A binding site built mostly from β-strands poses an awkward chemical problem: greasy side chains, charged groups and backbone polar atoms lie close together, and a binder has to cover some without stripping water from others at too high a cost. The site here belonged to a DUF1573 domain-containing protein from Fluviicola, and the binder was a 120-residue nanobody. All structures and binding outcomes below were computed, not measured.

Target sequence, possibly one domain of the protein: MKRILFLGLALSLLSACGSDSPSEVVGYKTTMKIQPVYNAGKVARGEVIQANFVVENTGEYPLVLSDVTPSCSCTISDWSKDPIPPGEKGFVKANVNTEALSAGLVTKGVTILSNTTPARTKVVIQATVIK

Starting nanobody: QLQLVESGGGLVQAGGSMRLSCAASGTIDIDIMGWHRQAPGKQRELVARIYEEYPQYDDSVKGRFTISRDNTKNTVYLQMNSLKVEDTAVYYCAAGSFGGPLDDDDDTYWGQGTQVTVSS

In silico complex, binder last:
């Protein structure tokens, strides 16, 4: 009986589109606490900096990280995909490969998109690359 | 586009002080501002950089120079104390934004430079 499959599919699509999606939670705002700078100190050229940013939800609604965008020399290795409940902590992890970087001071940016005001939170990885 | 206008350079005796200013105007967000310098016959080198209230300094100026920023005016300052003859250079304001790849060489806007001369 294939008639039941069509009805069930239509109901599922309507329910998924009309309720409780992460995009509909965007209308409810919360606040985030995050250390804006990860300081790796002195690193030898060729080392990979492994930065971890702890993300705390300091507001009253679930915190949703919808995107995390690195600079071109920075790779996002992982971040919290599930909503972070009020008072709970999540993470953003990023790697910086220093092999192609010049010696000296380095600053690399990570932008976090979330249901906060402003929606974009910027953090940096700082290091000194030595030869 | 972003325009950077430096001011405050000039001649100063060794041991003296000088303050540089750089105002940014334009339509893009500015995340990082800083100062580079180029001494005669040398490559341009980073002196100091600031993100929000978090500065970085080259070791040669640490403890003598202080970078600060007024984000409401998109203006960066460099307070230079205990100046040495080797601080003589053209000082360039630099600014960058997070909007794509953050690379100091490729995504950095530069001022025209201001001469700082430290006499003995």

Numbering runs sequentially along each chain, not by an antibody scheme. A script chose the changes, and each variant was built from and compared with the current lead, meaning the best design up to that point.

In the starting binder, p.Phe98Leu was predicted to leave binding about the same. The binder's Phe98, in CDR3, lay against target Gly109, Lys122 and Val124, and leucine reached all three. A hydrogen bond from its backbone to Lys122 disappeared, while one appeared between the backbone of binder Tyr54 and target Gln126. A smaller hydrophobe seemed adequate, but the change was not kept.

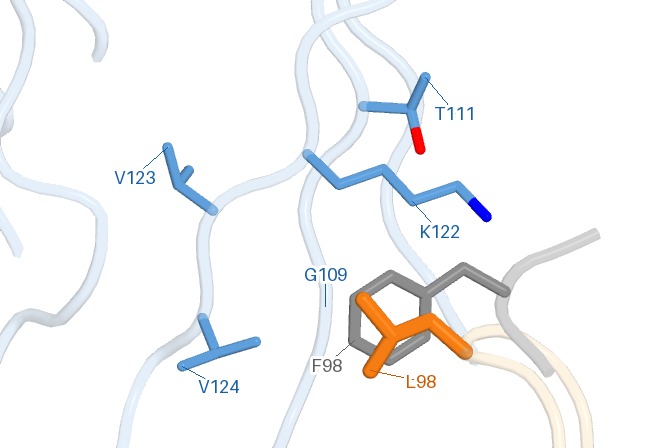
The p.Phe98Leu change, with the old side chain in gray, the new one in orange and target residues including Gly109, Lys122 and Val124 in blue. Each close-up shows one of several predicted models, with close polar atoms joined by dashes; the text follows the consensus of the predictions, so the two can differ.

The sequence containing p.Asp31Gly was modelled as binding the target more loosely. Asp31, in the binder's CDR1, had rested against target Lys122 and formed a salt bridge with it. Glycine has no side chain to do either, which plausibly explained the loss, although the variant could not be positioned reliably. Asp31 stayed.

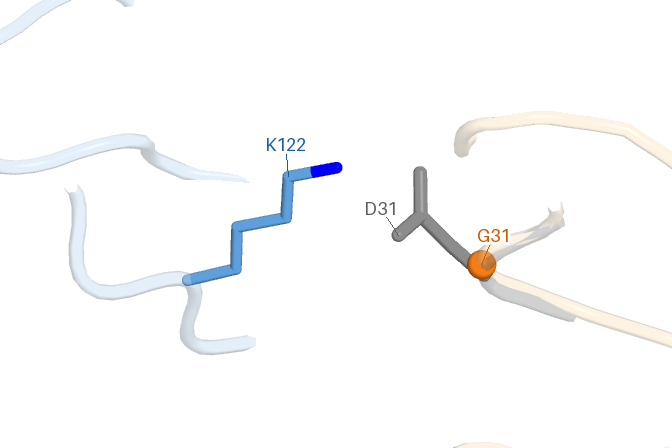
The p.Asp31Gly change beside target Lys122.

If p.Tyr51Phe was made, the binder was predicted to bind far better. Tyr51, in CDR2, had hydrogen-bonded to the backbone of target Lys122 and touched Val124. Phenylalanine gave up that bond but settled against target Pro36, Lys122, Val123 and Val124, and binder Asp103 gained a contact with target Cys72. Removing the hydroxyl probably let the ring sit more snugly on this largely nonpolar patch. This variant became the current lead.

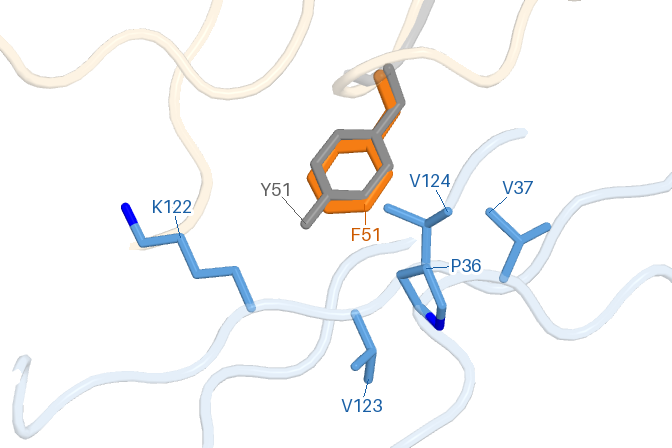
The p.Tyr51Phe change among target Pro36, Val37, Lys122, Val123 and Val124.

Introducing p.Asp104Pro kept the computed affinity roughly where it was. The binder's Asp104, in CDR3, had no lasting contact with the target, and proline only grazed target Ser71. The position looked too peripheral for its charge or flexibility to matter much, and the current lead stood.

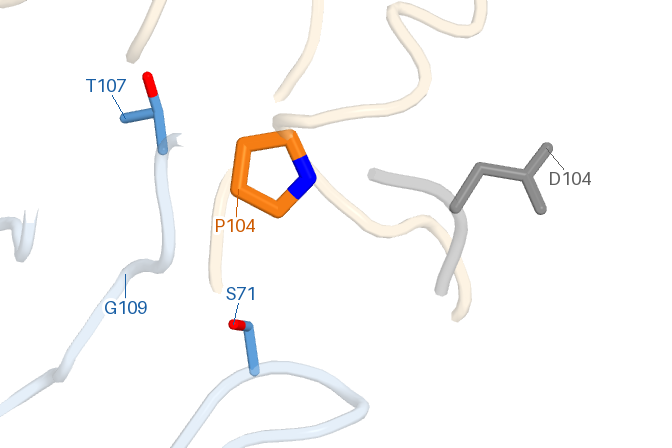
The p.Asp104Pro change near target Ser71, Thr107 and Gly109, with the old binder superimposed on the new pose.

With p.Phe51Leu, the binder was expected to bind far less tightly. Phenylalanine had spanned target Pro36 and the strand from Lys122 to Val124, whereas no dependable arrangement emerged for leucine. Hydrophobicity alone was apparently not enough without the broad, flat ring, so Phe51 was retained.

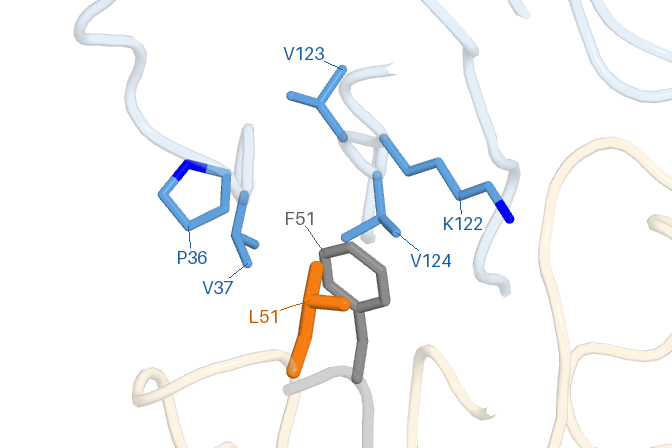
The p.Phe51Leu change with target Pro36, Val37 and Lys122 to Val124.

The p.Gln56Thr variant's predicted affinity decreased sharply. Gln56, in CDR2, had leaned on target Leu105 and Gln126 while hydrogen-bonding to Thr107 and the backbone of Val106. Threonine merely brushed Gln126, the binder shifted, and its Phe51 lost contact with target Pro36. Although polar, threonine was probably too short to reach the same partners. It was discarded.

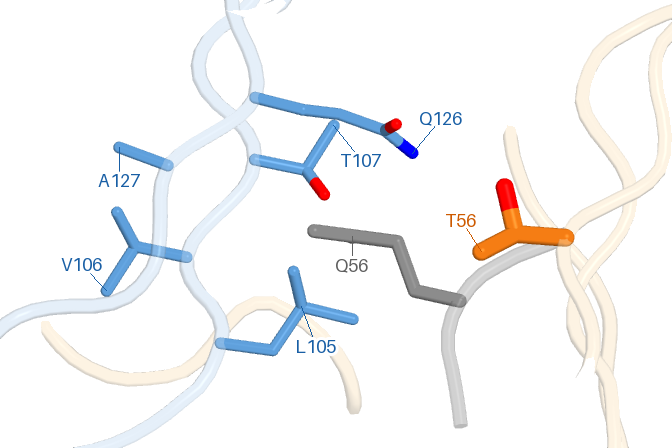
The p.Gln56Thr change near target Leu105, Val106, Thr107 and Gln126.

In the current lead, p.Tyr54His did not appreciably alter modelled binding. Histidine at this CDR2 position covered target Pro36 and Val37 as tyrosine had, suggesting that either ring would serve. Elsewhere, binder Asp103 traded its contact with target Cys72 for a salt bridge to Lys108. With no clear gain, Tyr54 remained.

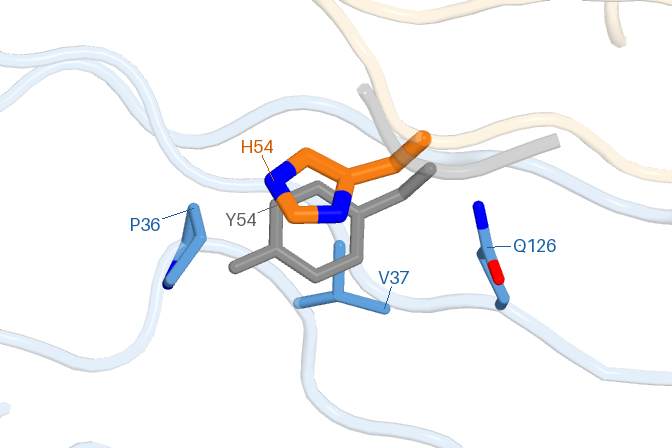
The p.Tyr54His change alongside target Pro36, Val37 and Gln126.

The sequence containing p.Phe98Tyr was predicted to hold the target more loosely. Of phenylalanine's target partners, tyrosine kept Gly109 but lost Lys122 and Val124. Binder Leu102 replaced Ile32 against target Thr107, and binder Asp103 left target Cys72. Since leucine had been tolerated in the starting design, the likely trouble was the hydroxyl, which added length and polarity to a nonpolar contact. The change was dropped.

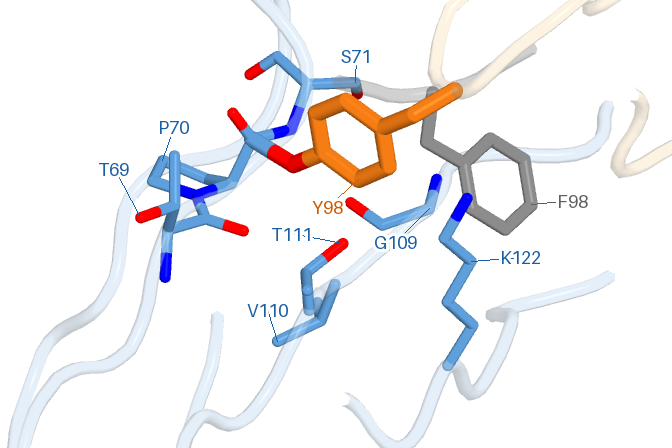
The p.Phe98Tyr change with target residues including Gly109, Thr111 and Lys122.

When p.Phe51Met was made, the binder was expected to bind far worse. The ring's contacts with target Pro36 and Lys122 to Val124 gave way to a model too uncertain to interpret. Methionine is sizeable and nonpolar, but its flexible chain presumably could not stand in for a rigid aromatic face. The current lead was unchanged.

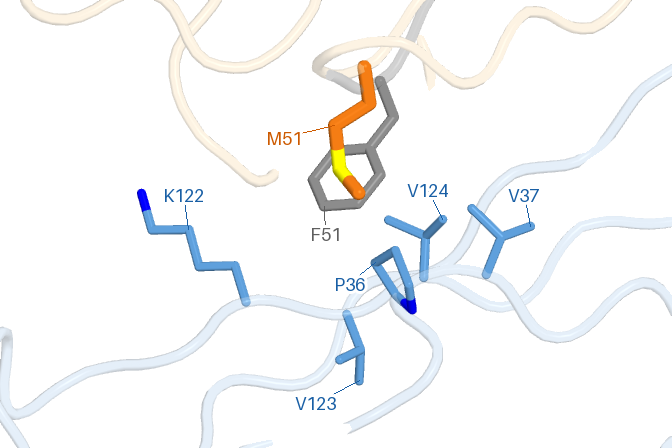
The p.Phe51Met change beside target Pro36, Val37 and Lys122 to Val124.

Introducing p.Gln56Leu lowered the predicted affinity. Leucine still lay against target Gln126, but lost Leu105 and the hydrogen bonds to Val106 and Thr107, and binder Ile32 also came away from Thr107. The penalty was smaller than with threonine, perhaps because leucine preserved more packing. Together, the two variants suggested that both reach and hydrogen bonding mattered, and Gln56 was kept.

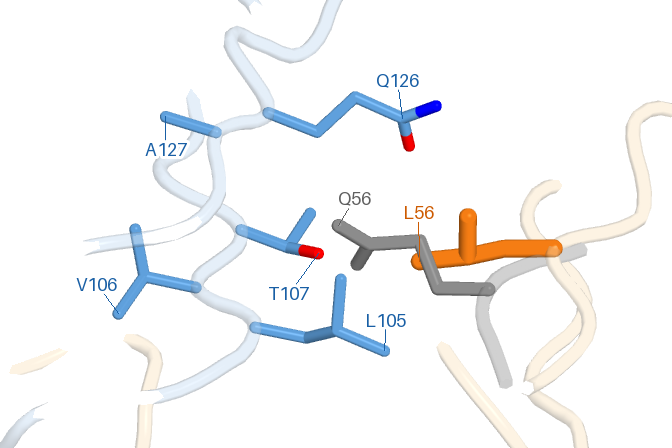
The p.Gln56Leu change among target Leu105, Val106, Thr107 and Gln126.

With p.Tyr54Arg, the binder was expected to bind much less tightly. Arginine still touched target Pro36 and Val37, so its own contacts did not explain the drop. However, binder Phe51 lost target Pro36, and binder Asp103 lost target Cys72. A long, charged side chain may have suited this nonpolar spot less well than the rings of tyrosine and histidine. It was not carried forward.

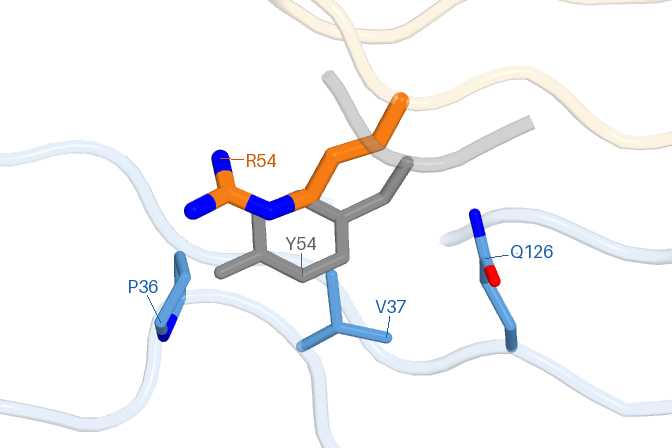
The p.Tyr54Arg change near target Pro36, Val37 and Gln126.

The p.Asp31Lys variant's computed affinity fell steeply. Its placement was unreliable, but the change put a positive charge where aspartate had paired with target Lys122. Repulsion on top of a lost salt bridge would account for lysine faring worse than glycine had against the starting design. The aspartate again stayed.

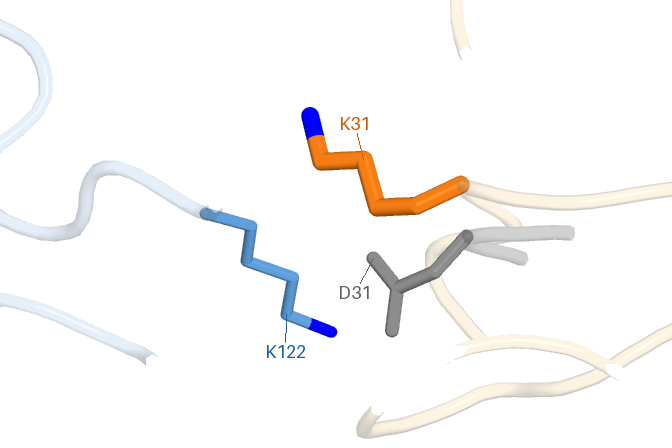
The p.Asp31Lys change next to target Lys122.

In this binder, p.Phe51Val greatly reduced predicted binding. No trustworthy geometry was obtained, but a short, branched side chain seemed unlikely to bridge target Pro36 and the Lys122 to Val124 strand as phenylalanine had. Valine was set aside, like leucine and methionine before it.

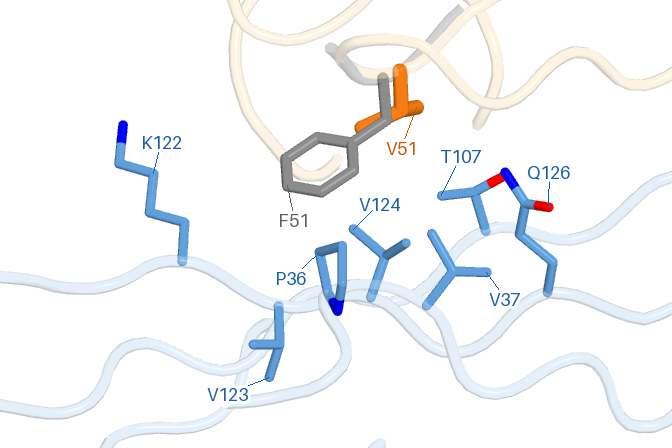
The p.Phe51Val change with target residues including Pro36, Lys122, Val123 and Val124.

The sequence containing p.Gly99Pro was modelled as binding with about the same tightness. Gly99, in CDR3, had made no consistent contact with the target. Proline picked up target Thr69 while binder Asp103 lost target Cys72, possibly an even exchange. The current lead kept its glycine.

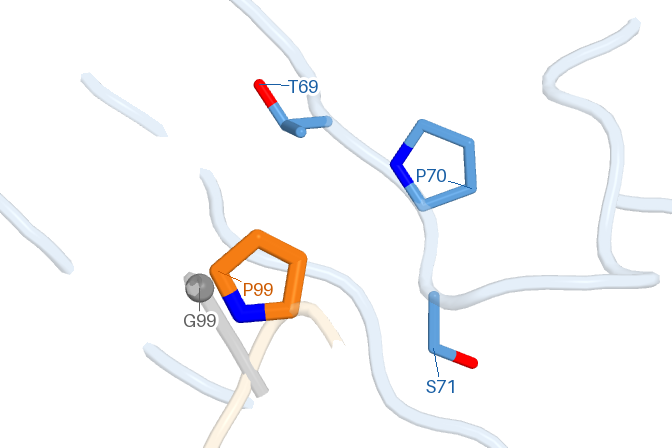
The p.Gly99Pro change beside target Thr69, Pro70 and Ser71.

If p.Gly99Asp was made, the binder was predicted to bind better. Where glycine had lacked a partner, aspartate formed a salt bridge with target Lys122, which was also paired with binder Asp31. Asp59, in the binder's framework, gained a salt bridge to target Lys42, although Phe51 lost target Pro36. The added charge pairing probably outweighed that lost packing, and this variant became the current lead.

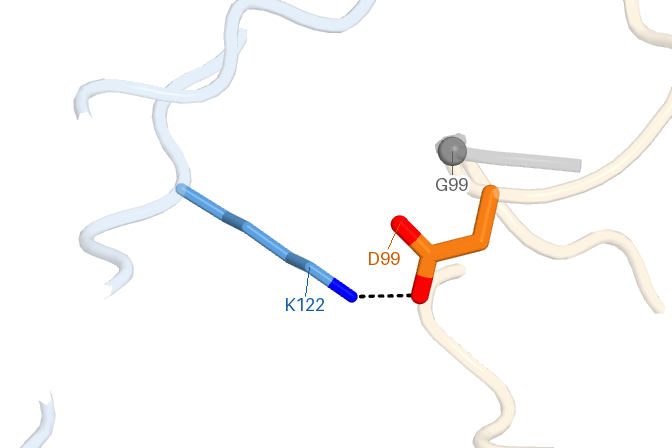
The p.Gly99Asp change with target Lys122.

The best design overall was therefore p.Tyr51Phe/p.Gly99Asp. It was predicted to bind far better than the starting nanobody, though confidence in its modelled interface was only moderate.

Final nanobody: QLQLVESGGGLVQAGGSMRLSCAASGTIDIDIMGWHRQAPGKQRELVARIFEEYPQYDDSVKGRFTISRDNTKNTVYLQMNSLKVEDTAVYYCAAGSFDGPLDDDDDTYWGQGTQVTVSS

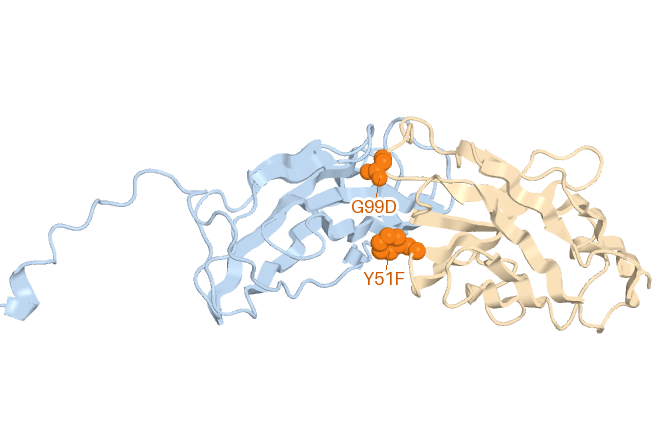
The whole final complex, with the target in pale blue, the binder in pale orange and the side chains changed by p.Tyr51Phe/p.Gly99Asp as orange spheres.

For this target, the predictions favored acidic side chains around Lys122 and close nonpolar packing beside it. That meant aspartate at binder positions 31 and 99, phenylalanine at 51 against target Lys122 to Val124, and a hydrophobe at 98, where phenylalanine and leucine did similarly in the starting design. They also favored a ring at binder position 54, tyrosine or histidine, over target Pro36 and Val37, and glutamine at 56 to hydrogen-bond with target Thr107 and the nearby backbone. Binder position 104 appeared to matter little. The choices to avoid, by the same predictions, were glycine or lysine at 31, a ring hydroxyl at 51 or 98, a nonaromatic hydrophobe at 51, arginine at 54, and a shorter or nonpolar side chain at 56.